# Nanobody recognition of a SpoIIAA-like protein

The target was a SpoIIAA-like protein from Dokdonia, or possibly one domain of it. Its binding site comprised a helix near the C-terminus and the neighbouring strands and loops.

Target sequence: MVLDYDLADNTIAYVFDGPMDATTIEALRHQIERKLEIHNRINVYLEDRGVEYFTLYSVIVGIIFPLQHHKRFNRVAMVTDRSWIHLLSAINNQFISGEIRNYTSEKRVEAMQWVSKS

Starting nanobody: QVQLQESGGGLVQAGGSLRLSCAASGSTFSPVLMGWYRQAPGKEREFVAGILFVGDTDYADSVKGRFTISRDNAKNTVYLQMNSLKPEDTAVYYCAVAQYPKSDNIRADPKDYAYWGQGTQVTVSS

Folding the sequences together gives this model.
Amino acid sequence: MVLDYDLADNTIAYVFDGPMDATTIEALRHQIERKLEIHNRINVYLEDRGVEYFTLYSVIVGIIFPLQHHKRFNRVAMVTDRSWIHLLSAINNQFISGEIRNYTSEKRVEAMQWVSKS
Amino acid sequence: QVQLQESGGGLVQAGGSLRLSCAASGSTFSPVLMGWYRQAPGKEREFVAGILFVGDTDYADSVKGRFTISRDNAKNTVYLQMNSLKPEDTAVYYCAVAQYPKSDNIRADPKDYAYWGQGTQVTVSS
Repeated sequence: MVLDYDLADNTIAYVFDGPMDATTIEALRHQIERKLEIHNRINVYLEDRGVEYFTLYSVIVGIIFPLQHHKRFNRVAMVTDRSWIHLLSAINNQFISGEIRNYTSEKRVEAMQWVSKS
Repeated sequence: QVQLQESGGGLVQAGGSLRLSCAASGSTFSPVLMGWYRQAPGKEREFVAGILFVGDTDYADSVKGRFTISRDNAKNTVYLQMNSLKPEDTAVYYCAVAQYPKSDNIRADPKDYAYWGQGTQVTVSS
């Protein structure tokens, strides 16, 4: 299930539980692309709040999509307790012009503060 | 700096409804925590409801089930829908925002809020 929250101007938040499957990741991709129609660069907050499972398709899209838009992200906060996601996001961070920061669930308020900075 | 402007208060009969709004201006970022507090004459300011920018909410036990907090982050506005109002809900209602709450504890101490509105009077008559 995808919950989205519009933040000030170019900052958006998504909170996930349930399956991370093709339907979920495609909904996220489309919502981000709609924001990019309005804004050149965006800030994104992503929170894994107990995702049940990840399909192979969703993982591949999660890697490829940020790279396809590597100049379109400013601050991306990834909030999860899954170390394999932290590793993948750290690798992606080297190839985008903005910054991806990893946070554990205990640090989600710090993630909110950082991504919402002006 | 952030300025807060409340609206929507007034006089209503018991059992009625009001919707309060609080618009934040003067900032380009969304506050991490927005909340509503109230203060009746002769009493301390008390927590009513709070909401994180990711949508998590909490309510005082006295209003749970009757009041609903929501936020429109694109407009930096927080709302309080107050249903089934009682005379004991009579108070000045204040909105408040915090950028640096100490935790994800939505019932943050009033001193941890950086900005407060001037308040709007809600009066519930019998």

All structures and binding effects described here were predicted by computation, not measured in experiments. Numbering is sequential along each chain, with no antibody scheme applied. Each design was made from, and compared with, the best one so far, called the working design.

## T28F/F29I

In the binder's CDR1, T28 and F29 grazed target A8 and S118, and F29 also brushed S116. The T28F/F29I substitution was predicted to reduce affinity greatly. No reliable binding geometry emerged, and such faint original contacts did not explain the loss.

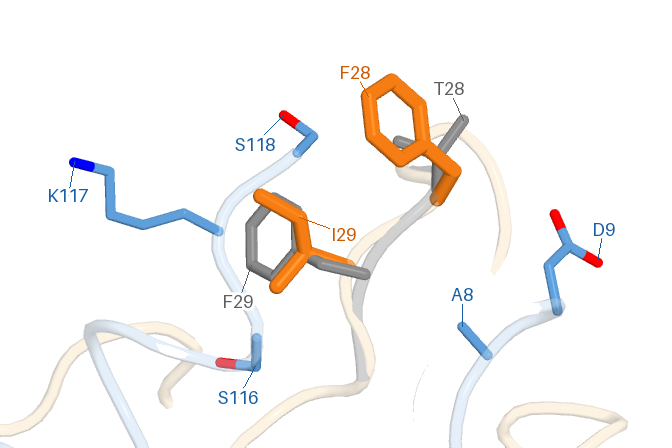
T28F/F29I near target A8, S116 and S118, with old side chains gray, new ones orange and target residues blue. Each close-up shows one of several predicted models, with close polar atoms joined by dashes; some don't hold up in repeat predictions, and the text doesn't count them.

## S30I/F53G/G55I

Binder S30 hydrogen-bonded to the backbone of target A8. In CDR2, F53 rested on target Y45, M112 and V115, while G55 had no lasting contact. The model indicated severely impaired binding, with the nanobody's position uncertain. Losing both a hydroxyl and a large hydrophobic surface probably contributed.

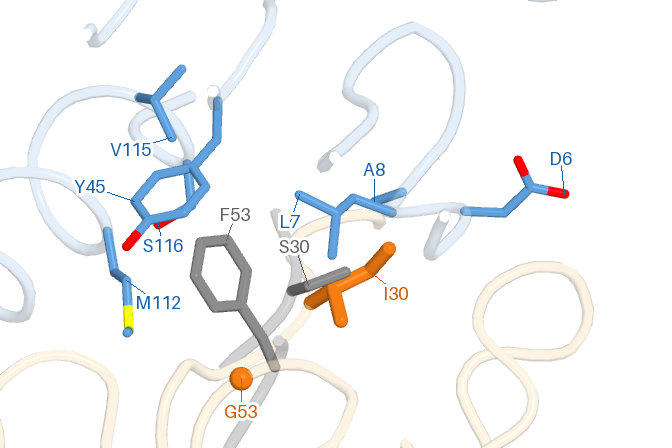
S30I and F53G beside target A8, Y45, M112 and V115.

## V54F/D104W

Binder V54 lay against target Y45 and M112, and D104 in CDR3 formed a salt bridge with target R108. With V54F/D104W, the target was expected to be held far more weakly. The complex was poorly defined; the rings may have crowded the site, and tryptophan could not replace the charge.

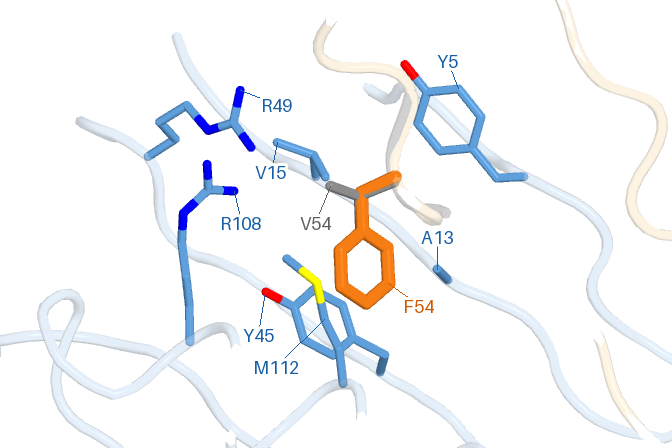
V54F among target A13, V15, Y45 and M112.

## G55V/D56Y

Next to the contact-free G55, binder D56 paired with target R49 and R108. Mutating both sharply lowered predicted affinity and left no dependable pose. The arginines plausibly needed an acidic partner.

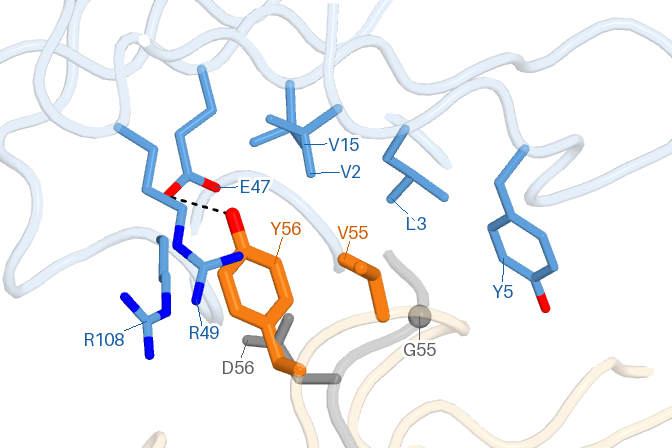
G55V/D56Y near target Y5, R49 and R108.

## Q99L/Y100N

In CDR3, Q99 hydrogen-bonded to target S116 and Y100 leaned on target Q113. Modelling of Q99L/Y100N showed impaired binding, though less drastically than for the preceding designs. Placement was uncertain, perhaps because leucine cannot hydrogen-bond through its side chain and asparagine offers less surface than tyrosine.

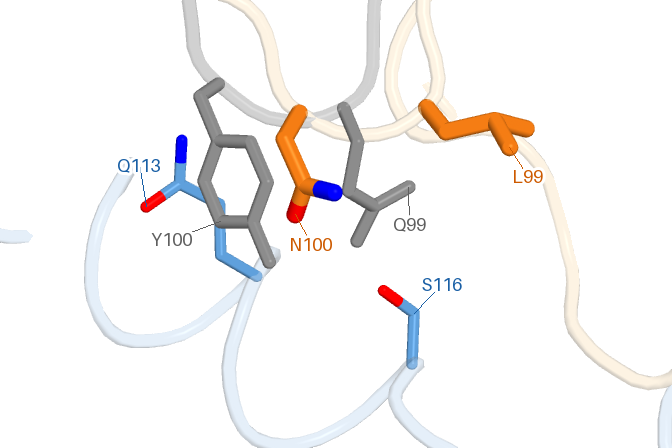
Q99L/Y100N beside target Q113 and S116.

## F29Q/V54M

Binder F29 skimmed target A8, S116 and S118, while V54 sat on target Y45 and M112. Carrying F29Q/V54M, the nanobody was predicted to grip much more loosely. It found no convincing pose. As with phenylalanine, a side chain larger than valine may have fitted poorly at 54, although neither was tested alone.

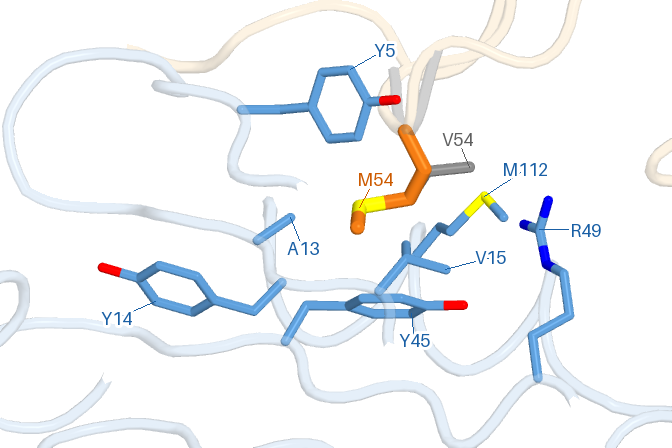
V54M near target A13, V15, Y45 and M112.

## F53Y/Y100R/S103G

Binder F53 covered target Y45, M112 and V115, Y100 met target Q113, and S103 lightly touched target V109. The triple substitution greatly reduced computed affinity, and no trustworthy complex formed. A hydroxyl on a hydrophobic patch or an added positive charge could have been responsible.

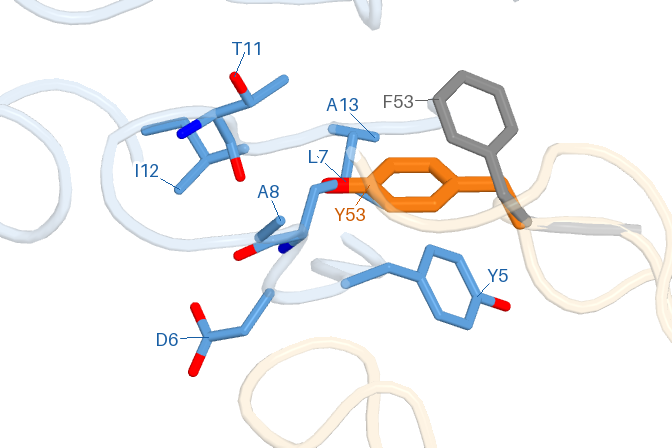
F53Y near target L7, T11 and A13.

## D56N/P101L

Binder D56 bridged target R49 and R108, and P101 grazed target V109 and Q113. Predicted binding for D56N/P101L was much poorer, with the pose unresolved. Asparagine kept aspartate's shape without its charge, suggesting an electrostatic cost, but removing proline may also have loosened CDR3.

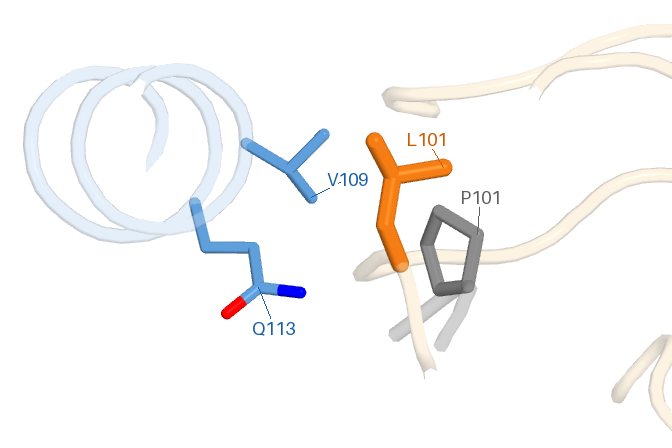
P101L beside target V109 and Q113.

## F29T/P31F

Binder F29 made only glancing contact with target A8, S116 and S118, and P31 made none consistently. With F29T/P31F, the target was expected to be held more tightly, and this became the working design.

T29 hydrogen-bonded to the backbone of target S116. The binder's S30 backbone also gained a bond to S116, and Q99 one to the backbone of target Q113. F31 had no stable partner. The pair may have settled CDR1 against the end of the helix.

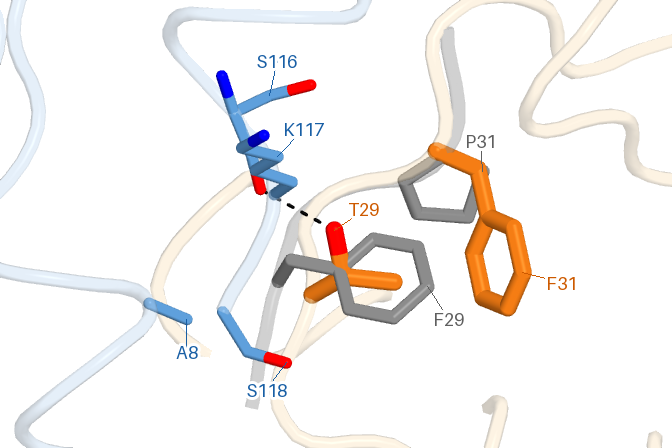
F29T/P31F near target A8, S116 and S118.

## S103M/D104W

Binder S103 brushed target V109, while D104 lay along target R108 and paired with its charge. The S103M/D104W substitution caused a large fall in predicted affinity, leaving no credible geometry. Both designs containing W104 had now fared badly, consistent with a need for an acid there.

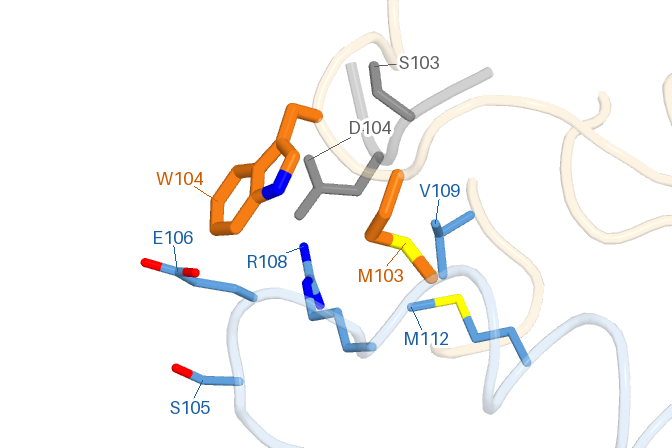
S103M/D104W near target E106, R108 and V109.

## F53M/D104E

In the working design, binder F53 rested on target T11, A13 and M112, and D104 retained its salt bridge to target R108. The model indicated improved binding for F53M/D104E, and both mutations were carried forward.

M53 packed against target L7 and M112. E104 lay against target E106, K107 and V109 and hydrogen-bonded to the backbone of R108, V109 and E110. The longer acid probably capped the start of the helix, where backbone NH groups are exposed, despite the like charge of E110 nearby.

Binder S30 now bonded to the backbone of target L7, the V54 backbone bonded to target Y5, and L52 reached target V109. The hydrogen bonds gained with F29T/P31F disappeared. Neither mutation could be credited separately.

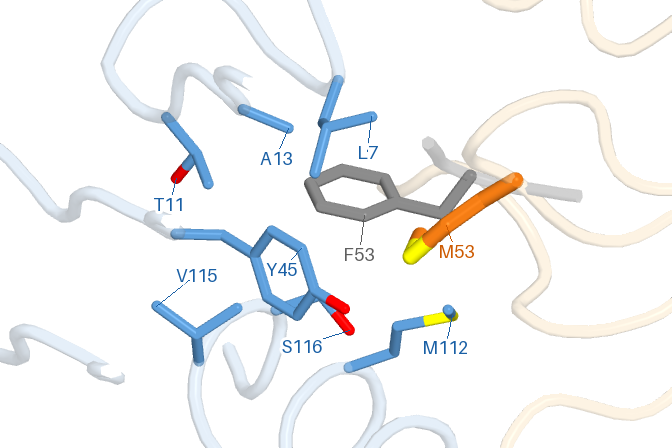
F53M among target L7, A13, Y45 and M112.

## V32T/L52K/G55L

Binder V32 contacted target M112 and Q113, L52 contacted target V109 and M112, and G55 just reached target Y5. With all three mutated, a far weaker hold was predicted, and no firm pose remained. Polar and charged groups likely suited the helix's hydrophobic face poorly.

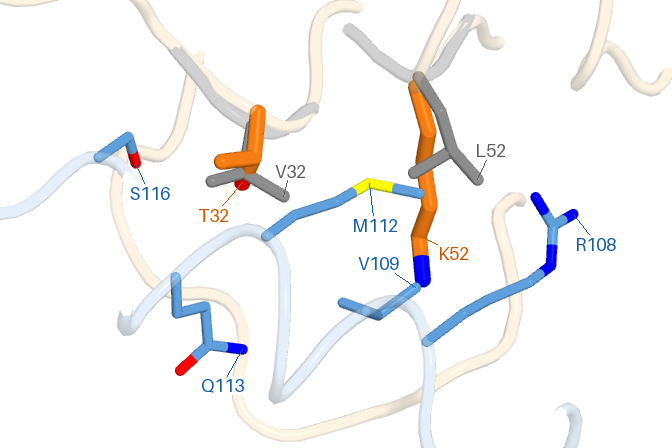
V32T and L52K facing target V109, M112 and Q113.

## S30Y/S103K

Binder S30 nestled against target L7 and bonded to its backbone, while S103 skimmed target V109. The S30Y/S103K substitution markedly reduced computed affinity. The nanobody could not be placed reliably; tyrosine may have been too long to preserve the short-range bond.

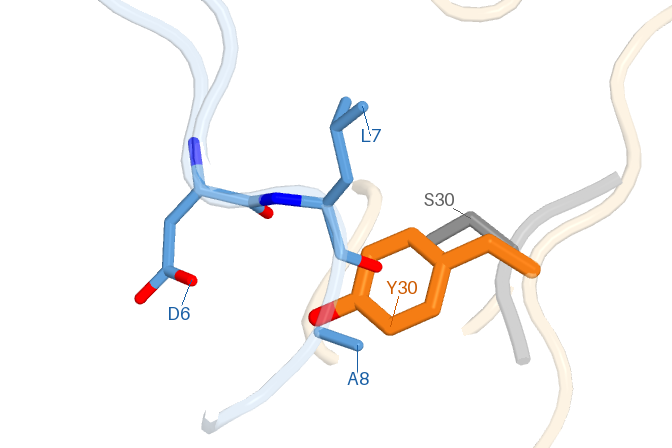
S30Y beside target D6, L7 and A8.

## D56E/S103N

Binder D56 engaged target R49 and R108, and S103 lay at the edge of target V109. Modelling of D56E/S103N showed strongly impaired binding.

E56 paired with R108 alone, while N103 still only grazed V109. Binder S30 lost its bond to target L7, L52 its contact with V109, and E104 its bond to the E110 backbone. These scattered losses suggested a shifted interface, without identifying which mutation moved it.

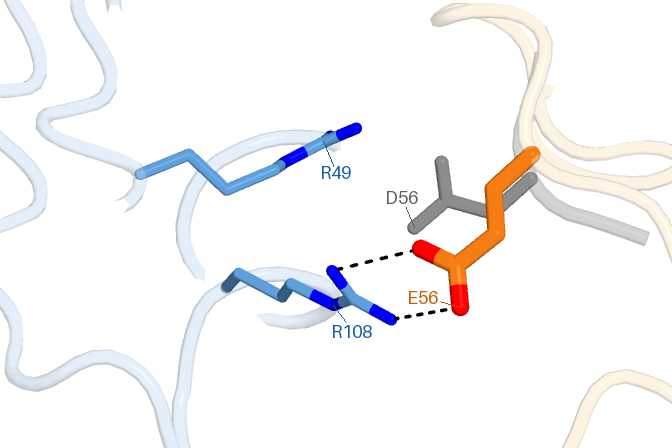
D56E near target R49 and R108.

## G55K/D56I/Y100L

Binder G55 brushed target Y5, D56 paired with target R49 and R108, and Y100 rested on target Q113. With G55K/D56I/Y100L, the target was expected to be held much less firmly. No clear pose emerged. Removing an acid and adding lysine near two arginines was probably unfavourable.

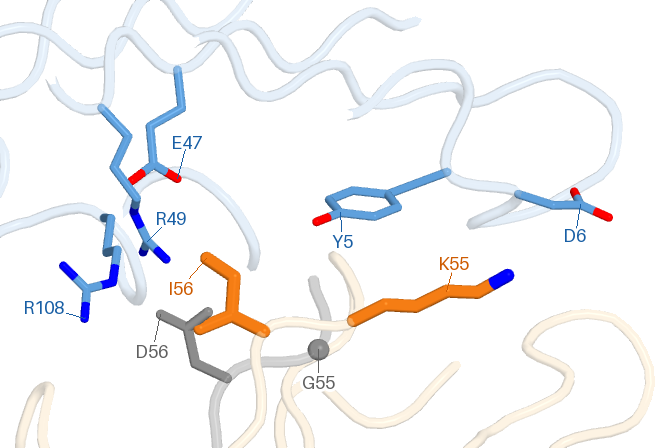
G55K/D56I near target Y5, R49 and R108.

## S30H/P101L

Binder S30 bonded to the backbone of target L7, and P101 packed on target Q113 and bonded to it through its own backbone. The S30H/P101L substitution steeply lowered predicted affinity.

H30 preserved the L7 contacts, and L101 kept the Q113 bond while packing on target V109. Binder E104, however, lost its bonds to the backbone of target R108 and E110. Proline may have held CDR3 in a shape suited to capping the helix.

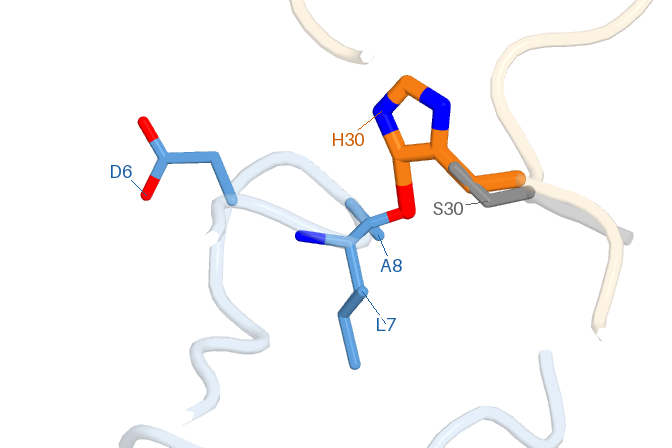
S30H beside target D6, L7 and A8.

## M53T/Y100I

Binder M53 spanned target L7 and M112, and Y100 lay on target Q113. Computed binding for M53T/Y100I was much worse, with no secure placement. The shorter, branched side chains may have failed to cover those surfaces.

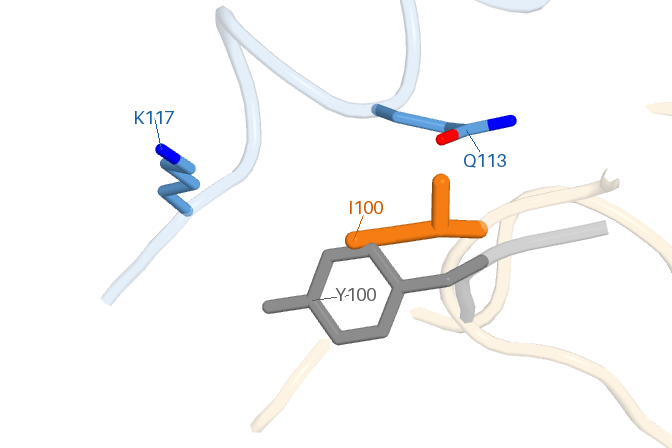
Y100I near target Q113 and K117.

## T28E/G55P/D56E

Binder T28 had no persistent contact, G55 grazed target Y5, and D56 bridged target R49 and R108. With T28E/G55P/D56E, the nanobody was predicted to hold the target more tightly, and all three mutations were kept.

P55 packed on Y5, E56 paired only with R108, and E28 had no regular partner. Binder M53 gained contact with target S116, V54 with target L7, and framework N73 bonded to the backbone of target D6. The V54 backbone bond to Y5 was lost.

Proline may have set the CDR2 turn against the strand, although it was not tested alone. D56E had also appeared in a much weaker prediction, so its value was unclear and possibly depended on the accompanying mutations.

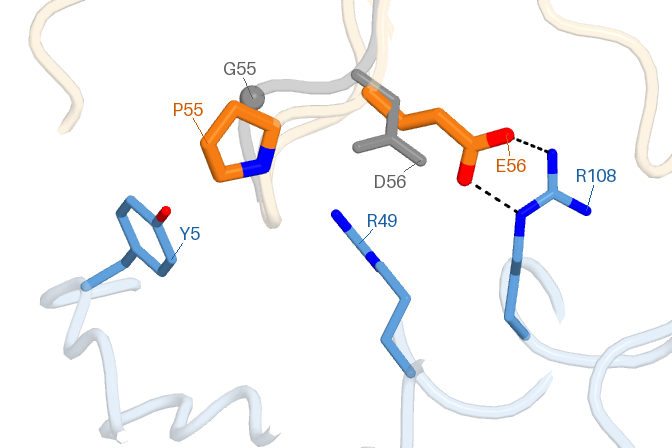
G55P/D56E near target Y5, R49 and R108.

## The resulting nanobody

The best design carried T28E/F29T/P31F/F53M/G55P/D56E/D104E. Its predicted binding was far better than that of the starting nanobody, and its interface was modelled with confidence.

Final sequence: QVQLQESGGGLVQAGGSLRLSCAASGSETSFVLMGWYRQAPGKEREFVAGILMVPETDYADSVKGRFTISRDNAKNTVYLQMNSLKPEDTAVYYCAVAQYPKSENIRADPKDYAYWGQGTQVTVSS

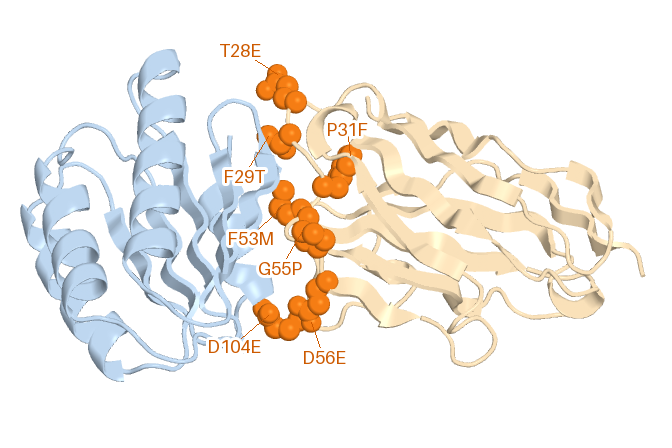
The final complex, with the target pale blue, the binder pale orange and side chains that differ from the start as orange spheres.

## What the target asks of a binder

The predictions favoured a hydrophobic centre. Binder V32, L52, M53 and V54 surrounded target M112, with flexible methionine at 53 and compact valine at 54 also reaching target L7. Beside them, P55 covered target Y5.

Acids were favoured at binder 56 and 104. Both finally paired with target R108, and glutamate at 104 also bonded to the backbone at the helix's start. Binder Y100 and P101 lay against target Q113, while polar S30, N73 and Q99 hydrogen-bonded to target L7, D6 and S116, respectively.

The predictions argued against removing either acid, enlarging binder 30 or 54, placing small or polar residues in the hydrophobic centre, and replacing Y100, P101 or S103. At 55, valine, isoleucine, leucine and lysine appeared only in designs predicted to bind worse. Because every design combined mutations, these preferences remained inferences about individual positions.